Scientist: An arginine juts from a loop near two aromatic residues on our target, the FMN reductase RutF from Pseudomonadota. The target sequence is: MTGPAKPQMASDAFRLGMRRLAGAVCLVTTSENRQDAGLVATAVSSVSAEPPTLLVCVNRSASAWPVIERFGVFCVSVLGHAALPLVGQFSAPDRRDERFSTGSWQRLGGGAPVPEGALAVFDCAVAQIVPWHSHAIILGAVREVTLTEGADVPLLYMDRGFHRLAALPA

The starting antibody Fv is: VH: QVQLVQSGAEVKKPGASVKVSCKASGYTFTDVDMHWVRQAPGQGLEWMGRIVPYSGITKYAPRLQDRVTMTRDTSTSTVYMELSSLRSEDTAVYYCARYLNFPSSGFYWGQGTTVTVSS VL: DVVMTQSPLSLPVTLGQPASISCKSSQSLLSDDGIIWLNWFQQRPGQSPRRLIYEASERDSGVPDRFSGSGSGTDFTLKISRVEAEDVGVYYCMQYLQSPYTFGQGTRLEIK

Computed backbone of the complex, before any changes:
Amino acid sequence: MTGPAKPQMASDAFRLGMRRLAGAVCLVTTSENRQDAGLVATAVSSVSAEPPTLLVCVNRSASAWPVIERFGVFCVSVLGHAALPLVGQFSAPDRRDERFSTGSWQRLGGGAPVPEGALAVFDCAVAQIVPWHSHAIILGAVREVTLTEGADVPLLYMDRGFHRLAALPA
Amino acid sequence: QVQLVQSGAEVKKPGASVKVSCKASGYTFTDVDMHWVRQAPGQGLEWMGRIVPYSGITKYAPRLQDRVTMTRDTSTSTVYMELSSLRSEDTAVYYCARYLNFPSSGFYWGQGTTVTVSS
Amino acid sequence: DVVMTQSPLSLPVTLGQPASISCKSSQSLLSDDGIIWLNWFQQRPGQSPRRLIYEASERDSGVPDRFSGSGSGTDFTLKISRVEAEDVGVYYCMQYLQSPYTFGQGTRLEIK
């Protein structure tokens, strides 16, 4: 009895292909009794407008994961270009203690810290968690949305780099 | 294009302090961290610390943390590194280097500032 | 502190021949998200350092394809497939998984 060999090239091709998929850079934050946690994510999508629902995919090794799982609240902040230093804070493993000590933060009704100047903020309660190997898909029931007016533009991530949008010519 | 221009060479006596500047251009100064690395004559590279220009928050190498101070002036896009209680062992070329803490982020270096500590 | 150990420390090479430089870290440089936090730098005589390789194997912008990096975990290699005269200088590996960031001792590459 033989099973198919699993090719190493399929995993490499998958990673290269995903680099071509541009994603809006978001910050996912949560809090347990003012012990704040967060992570940078691009795996965020609208699921339903009625009821308002989004999803986020989170690595279960992230420090925010056990807090979200236990306390059932989180915020998703759509980041603008001005937030690039903040993305650096949350991306580096050795800066965990610095993450919330810089920048300007507010708290919404769920208690999670959100950065000032985010283009949009979604305050969420966990509706469902779907674990999948190293990750979990988290469905969030959106309880409140905050929008920020201004000149900032969405921060995008593609091909291991950060980008800004340019409007297409008319 | 990214440019980092450092202040000129310094000669100091033991016990003095030195303050080296690094003026950035060609990018948004507050977006990207600034690091300091030094190189004693004929020796390798030693990371000294970094500053986040947006907030002013610093992290220093433990070996130097009692003697090094990094500051920035966002109005002039300039980072400063001050090393106090100088010793002859502090004789080195001091580099600023721009790096945001992602692997793929560009790593750009200033031209270096020679600091000589002698009696 | 993460200790970075390079070998050899001196590397005389005949022009046009390959060169290989080893770097070993005292602990794994692989983070939970699969990123390897290792750079290779080149410092030509009288110049500032220049990054060649990031993530152990990715060439930085403008770096010739004769430079390649490999390795995982704690053992890393920088290779030059055909050494050219402008490759003379000192090569450093650097970890930046955790502070303080640390460099190898350097490998001085010279043409025989």
């Amino acid at each position: 009895m033989t099973g198919p060999a699993k090719p190493q090239m399929a995993s490499d091709a998958f990673r290269l292909g995903m680099r071509r998929l541009a994603g809006a850079v978001c910050l996912v934050t949560t809090s347990e009794n003012r012990q704040d946690a967060g992570l940078v994510a691009t795996a965020v999508s609208s699921v339903s407008a009625e009821p308002p629902t989004l999803l986020v995919c989170v690595n279960r090794s992230a420090s925010a994961w056990p807090v979200i799982e236990r306390f059932g609240v989180f915020c998703v902040s759509v980041l603008g270009h001005a937030a690039l230093p903040l993305v650096g804070q949350f991306s580096a493993p050795d800066r965990r203690d610095e993450r919330f000590s810089t920048g300007s933060w507010q708290r919404l009704g769920g208690g999670a810290p959100v950065p000032e100047g985010a283009l949009a903020v979604f305050d969420c309660a966990v509706a469902q968690i779907v674990p999948w190997h190293s990750h979990a898909i988290i469905l969030g029931a959106v309880r409140e949305v905050t929008l920020t007016e201004g000149a900032d533009v969405p921060l995008l991530y593609m091909d291991r780099g950060f980008h800004r949008l340019a409007a297409l010519p008319a | 294009q990214v440019q980092l221009v450092q202040s000129g060479a310094e000669v100091k006596k033991p016990g003095a302090s030195v303050k080296v500047s690094c003026k950035a251009s060609g990018y948004t100064f507050t977006d990207v961290d600034m690091h300091w690395v030094r190189q004693a004559p004929g020796q390798g590279l030693e990371w000294m610390g970094r500053i986040v220009p947006y907030s002013g928050i610093t992290k220093y190498a433990p070996r130097l943390q009692d003697r090094v101070t990094m500051t920035r002036d966002t109005s002039t896009s300039t980072v400063y590194m001050e090393l106090s209680s100088l010793r002859s062992e502090d004789t080195a070329v001091y580099y600023c280097a721009r790096y945001l803490n992602f692997p793929s982020s560009g790593f750009y270096w200033g031209q270096g500032t020679t600091v000589t500590v002698s009696s | 502190d993460v200790v970075m150990t390079q070998s050899p420390l001196s590397l005389p090479v005949t022009l046009g021949q390959p060169a290989s430089i080893s770097c070993k870290s005292s602990q794994s440089l692989l983070s939970d998200d699969g990123i390897i936090w290792l750079n290779w730098f080149q410092q030509r005589p009288g110049q500032s350092p220049r990054r060649l390789i990031y993530e152990a194997s990715e060439r930085d912008s403008g770096v010739p394809d004769r430079f390649s990096g490999s390795g995982s975990g704690t053992d890393f290699t920088l290779k030059i497939s055909r050494v050219e005269a402008e490759d003379v200088g000192v090569y450093y590996c650097m970890q930046y998984l955790q502070s303080p960031y640390t460099f190898g001792q350097g490998t001085r590459l010279e043409i025989k």

Colleague: That is Arg160. Numbering is sequential along each chain, with HC and LC marking the antibody's heavy and light chains. All structures and binding outcomes here are computed, not measured.

Scientist: Is HC Asp31→Tyr better, worse or a tie against the start?

Colleague: Far worse, by prediction. This CDR-H1 aspartate rests against target Leu84. The tyrosine variant has no reliable modelled placement, so contacts cannot explain the loss.

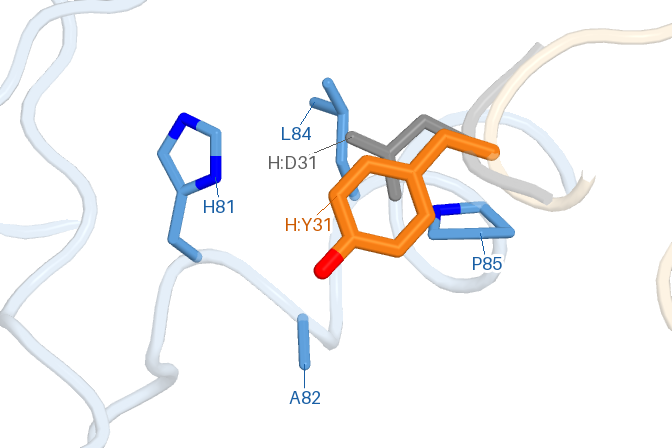
HC Asp31→Tyr near Leu84 and Pro85, with the old side chain gray, the new one orange and target residues blue. The close-ups each come from a single predicted structure, whose polar contacts are dashed; the text goes by what most predictions agree on, which may be fewer bonds.

Scientist: Does HC Asn101→Gly gain or lose affinity?

Colleague: It gains predicted affinity and becomes the current lead. The CDR-H3 asparagine lies against target Ala92, whereas glycine only grazes Gly88, Ser91 and Ala92. Removing the side chain may let the loop settle more comfortably against the end of that helix.

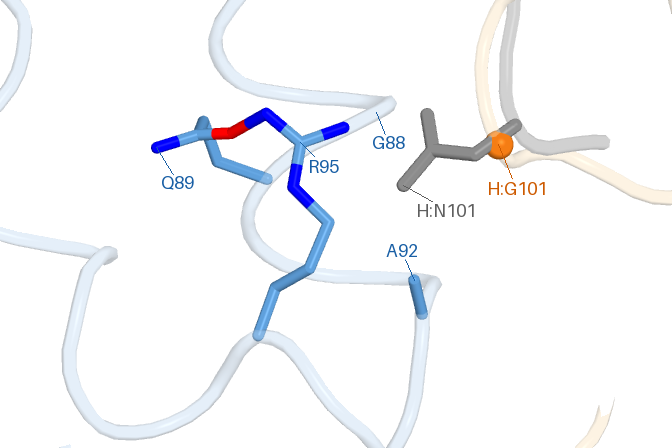
HC Asn101→Gly beside target Gly88, Gln89, Ala92 and Arg95.

Scientist: What does LC Asp32→Leu do to binding?

Colleague: It sharply weakens predicted binding. The CDR-L1 aspartate touches target Ser61 and hydrogen-bonds to it through its own backbone. Leucine yields no trustworthy pose, though a greasy side chain plausibly suits this polar spot poorly.

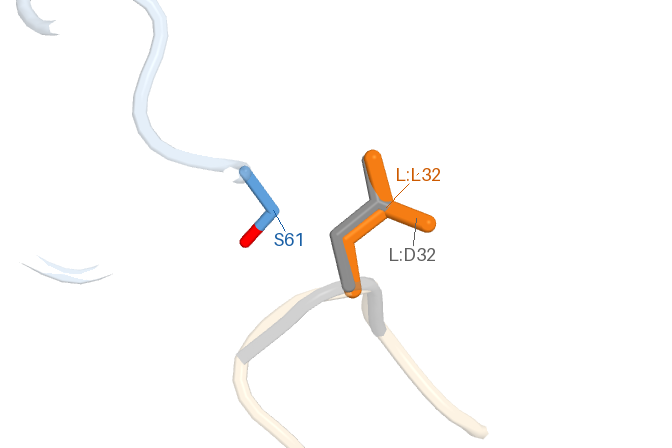
LC Asp32→Leu beside target Ser61.

Scientist: Choose a label for LC Leu97→Ser: beneficial, detrimental or neutral.

Colleague: Neutral in the model, so leucine stays. In CDR-L3 it covers target Pro93, while serine just brushes Pro93 and Asp94. New contacts may compensate: LC Asp32 forms a salt bridge with target Arg96, and LC Trp37 meets target Ala92.

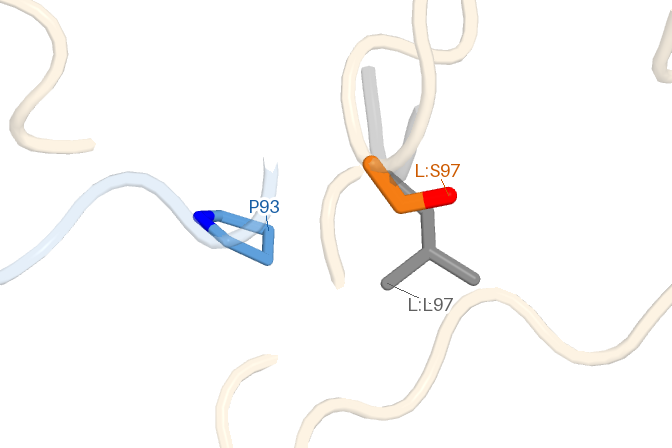
LC Leu97→Ser beside target Pro93.

Scientist: Is HC Phe102→Val a help, a hindrance or neither?

Colleague: A predicted help, and it joins the current lead. The CDR-H3 phenylalanine contacts target Ser91, Tyr157 and Phe162; valine keeps Phe162 and reaches Val87. HC Leu100 now also meets target Phe162, and HC Ser104 hydrogen-bonds to target Tyr157. The smaller hydrophobe seems to make room for its neighbours.

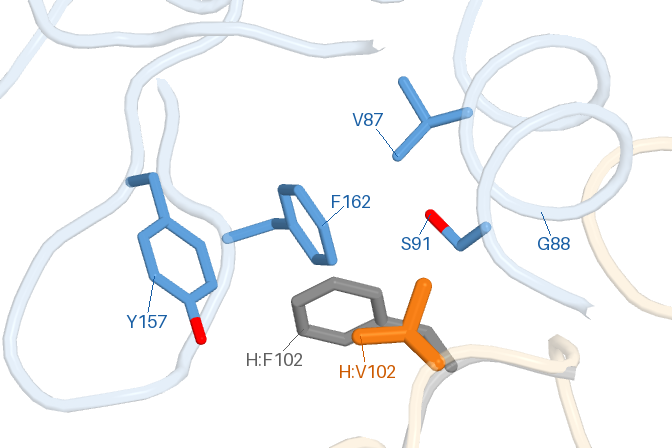
HC Phe102→Val among target Val87, Ser91, Tyr157 and Phe162.

Scientist: Tag HC Ser104→Leu as better, worse or a tie.

Colleague: Much worse, as computed. This CDR-H3 serine hydrogen-bonds to target Tyr157 and the backbone of Arg160. Leucine's side chain cannot make such bonds, which may be why the variant finds no dependable pose.

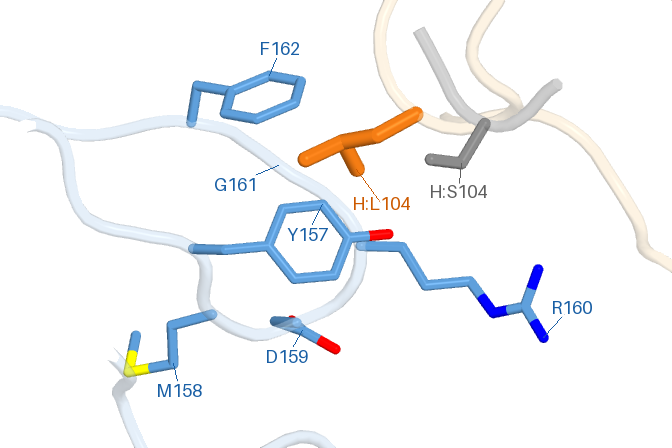
HC Ser104→Leu, overlaid on the earlier design's pose, near target Tyr157, Arg160 and Phe162.

Scientist: Does affinity rise or fall with LC Tyr101→Glu?

Colleague: Predicted affinity falls steeply. The CDR-L3 tyrosine leans on target Asp94 and hydrogen-bonds to it. The glutamate variant cannot be placed with confidence; a likely cause is swapping a hydrogen-bond donor for a charge that repels the aspartate.

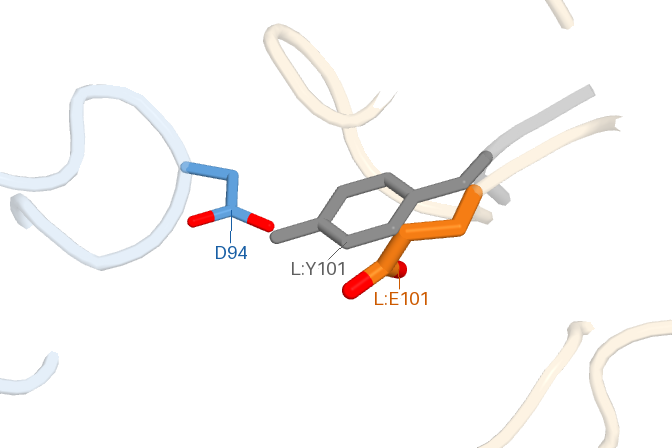
LC Tyr101→Glu beside target Asp94.

Scientist: How does HC Ser55→Gln affect binding?

Colleague: Modelled binding holds steady, so serine stays. Both residues touch target Thr102 from CDR-H2. Glutamine adds a hydrogen bond to the backbone of target Gly103, perhaps offset by the cost of ordering a flexible side chain.

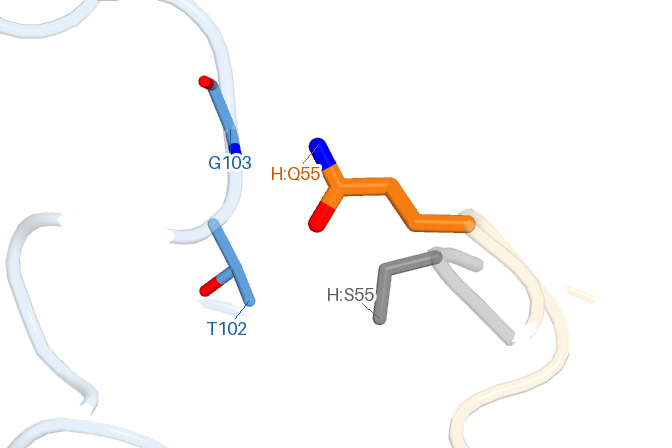
HC Ser55→Gln beside target Thr102 and Gly103.

Scientist: Is HC Val32→Tyr/LC Tyr96→Asn beneficial, detrimental or neutral?

Colleague: Beneficial by prediction, and both mutations enter the current lead. Neither original residue contacts the target consistently. The new CDR-H1 tyrosine reaches target Leu84, and the CDR-L3 asparagine skims target Pro93. LC Asp32 gains a salt bridge to target Arg96, while HC Leu100 loses target Phe162. Covering Leu84 with a ring may help, but this step cannot separate the two mutations.

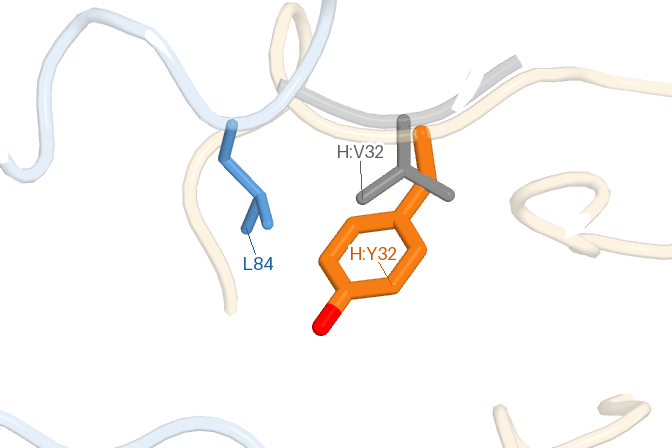
HC Val32→Tyr beside target Leu84.

Scientist: What is your verdict on LC Asp33→Asn: help, hindrance or neither?

Colleague: Neither, in the prediction, and it is not kept. The CDR-L1 aspartate grazes target Asn59 and Ser61, and asparagine grazes Asn59 and Ser91. Charge appears to matter little at such a peripheral contact.

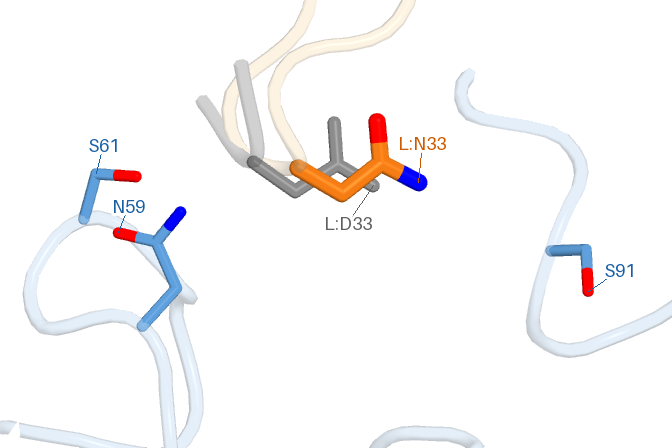
LC Asp33→Asn near target Asn59, Ser61 and Ser91.

Scientist: Better, worse or a tie for LC Leu97→Arg?

Colleague: A computed tie, leaving the current lead unchanged. Arginine lies against target Pro93 as leucine does, and LC Trp37 picks up target Ala92. Since serine also ties, this position looks tolerant of both size and charge.

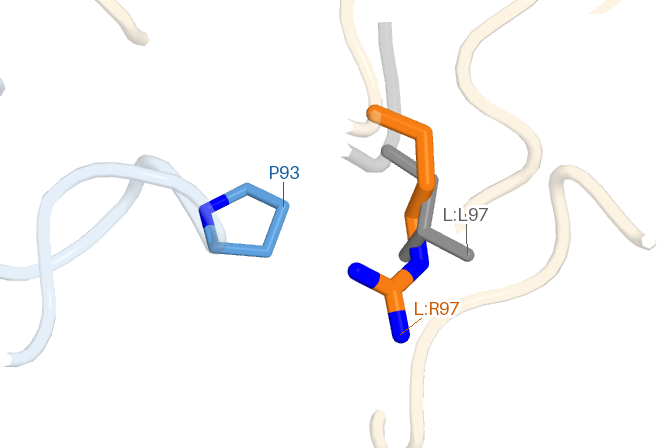
LC Leu97→Arg beside target Pro93.

Scientist: Tell me whether HC Leu100→Val gains or loses affinity.

Colleague: It loses a great deal of predicted affinity. The CDR-H3 leucine sits on target Leu84 and Gly88, whereas valine meets Pro85. HC Asp31 and HC Tyr32 lose target Leu84, and HC Tyr54 loses target Pro85. Other contacts form with target Pro85, Val87 and Ser91, but apparently cannot compensate. The shorter side chain seems to shift how the heavy chain sits on this helix.

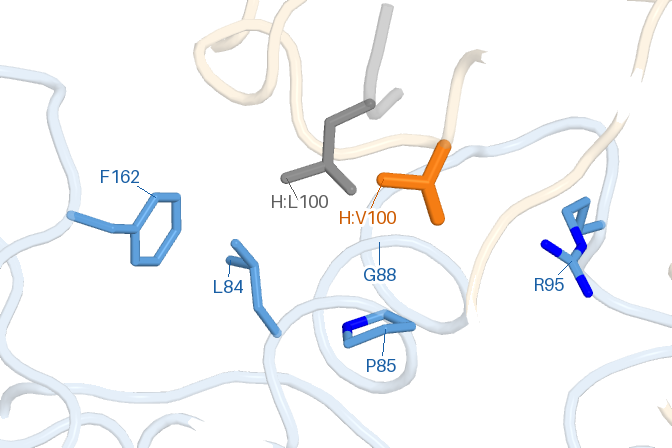
HC Leu100→Val near target Leu84, Pro85 and Gly88.

Scientist: What happens to binding with LC Asp32→Glu?

Colleague: Nothing notable is predicted, so aspartate stays. Glutamate preserves both the backbone hydrogen bond to target Ser61 and the salt bridge to Arg96. Set beside the leucine result, this suggests that polarity or charge matters more than length.

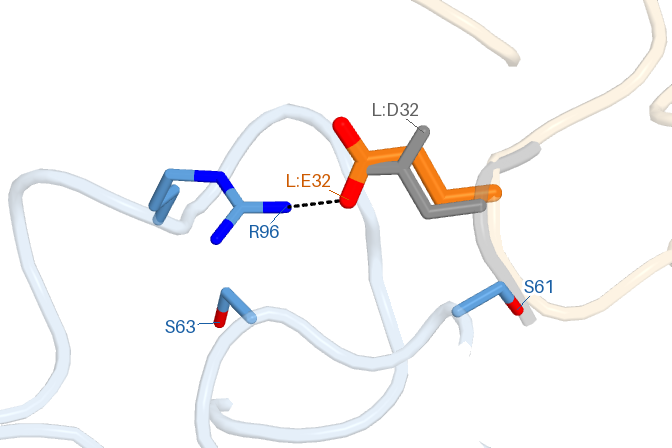
LC Asp32→Glu near target Ser61, Ser63 and Arg96.

Scientist: Which label fits HC Asp31→Tyr, now made on the current lead?

Colleague: Neutral, as modelled, and it is not kept. Aspartate touches only target Leu84, while tyrosine hydrogen-bonds to His81 and spreads over His81, Ala82, Leu84 and Pro85. HC Val102 also meets target Val87, yet the added contacts bring no gain. The same mutation is far worse on the starting design, so its effect evidently depends on the surrounding sequence.

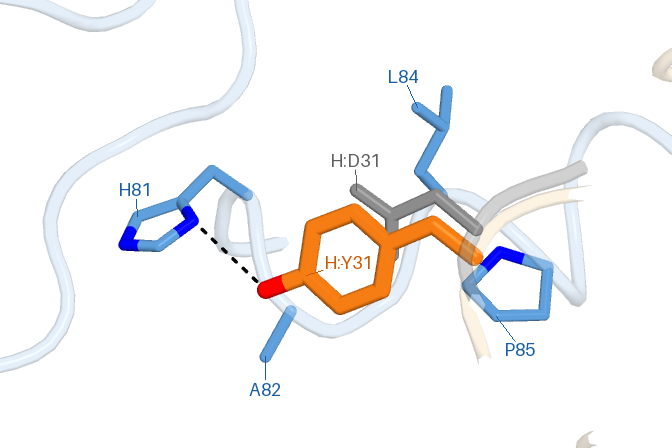
HC Asp31→Tyr among target His81, Ala82, Leu84 and Pro85.

Scientist: Does HC Arg50→Glu/LC Trp37→Tyr help, hinder or do neither?

Colleague: It hinders predicted binding. The CDR-H2 arginine pairs with target Glu98 despite lying near the positive Arg95. Glutamate pairs with Arg95 instead but approaches the negative Asp94, while HC Lys59 takes up target Glu98 and the Asp94 backbone. In CDR-L1, tyrosine keeps tryptophan's contact with target Pro93 and adds a hydrogen bond to the Ser91 backbone. One repulsion replaces another, so the contacts do not clearly explain the loss, and either mutation could be responsible.

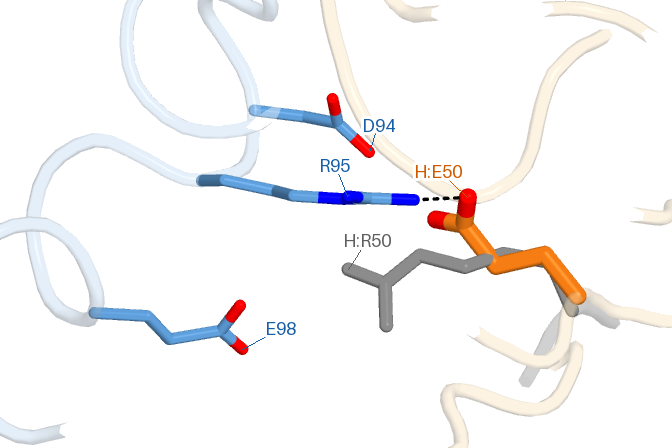
HC Arg50→Glu near target Asp94, Arg95 and Glu98.

Scientist: How would you tag LC Tyr101→Pro?

Colleague: Far worse, by prediction. Proline lacks tyrosine's hydrogen bond and scarcely reaches target Asp94. LC Ser99 also loses its bond to that aspartate, although HC Lys59 gains one to its backbone. As with glutamate, the inference is that Asp94 favors a donor here.

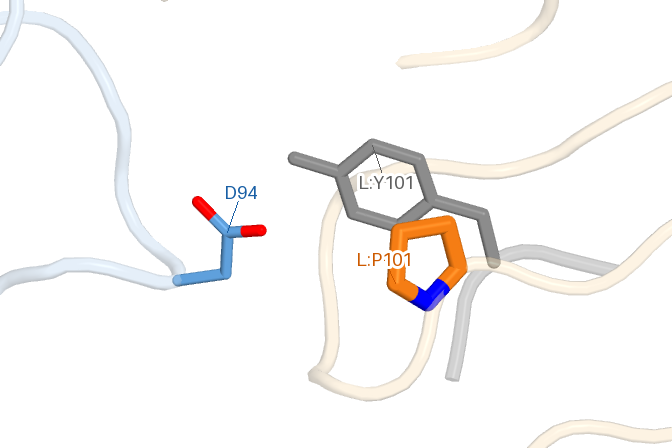
LC Tyr101→Pro beside target Asp94.

Scientist: Is affinity gained or lost with HC Ser104→Glu?

Colleague: Neither; expected affinity is about the same, and serine stays. Glutamate gives up the bond to the backbone of target Arg160, but still hydrogen-bonds to Tyr157 and lies against both. HC Val102 also gains target Val87. Given leucine's result, a polar partner for Tyr157 may be what counts.

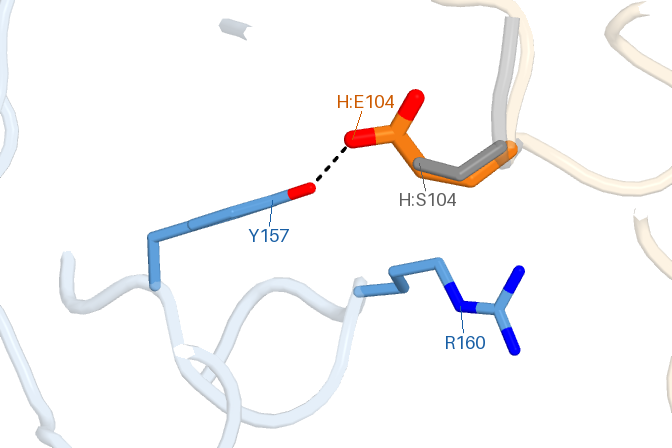
HC Ser104→Glu beside target Tyr157 and Arg160.

Scientist: Which design ranks best overall?

Colleague: The one carrying HC Val32→Tyr/HC Asn101→Gly/HC Phe102→Val/LC Tyr96→Asn. It is predicted to bind far better than the start, with moderate confidence in its modelled interface. Its sequence is: VH: QVQLVQSGAEVKKPGASVKVSCKASGYTFTDYDMHWVRQAPGQGLEWMGRIVPYSGITKYAPRLQDRVTMTRDTSTSTVYMELSSLRSEDTAVYYCARYLGVPSSGFYWGQGTTVTVSS VL: DVVMTQSPLSLPVTLGQPASISCKSSQSLLSDDGIIWLNWFQQRPGQSPRRLIYEASERDSGVPDRFSGSGSGTDFTLKISRVEAEDVGVYYCMQNLQSPYTFGQGTRLEIK

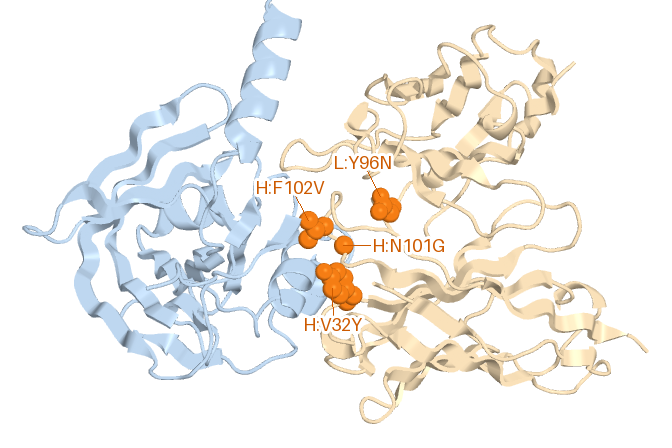
The final complex, with the target pale blue, the binder pale orange and side chains that differ from the start as orange spheres.

Scientist: What does this target want from a binder?

Colleague: Against target Leu84, Gly88 and Phe162, the predictions favor a closely fitted CDR-H3: full-length HC Leu100, tiny HC Gly101 and compact HC Val102. They also favor HC Tyr32 and LC Asn96, assessed only as a pair. Around that patch they favor polar partners: LC Tyr101 donating to target Asp94, an acid at LC 32 near target Ser61 and Arg96, and serine or glutamate at HC 104 beside target Tyr157 and Arg160.

HC 55, LC 33 and LC 97 tolerate the mutations tried, without gain. The predictions disfavor leucine at LC 32 or HC 104, shortening HC Leu100, glutamate or proline at LC 101, and the HC Arg50→Glu/LC Trp37→Tyr pair. Tyrosine at HC 31 is neutral at best, even where it touches more of the target.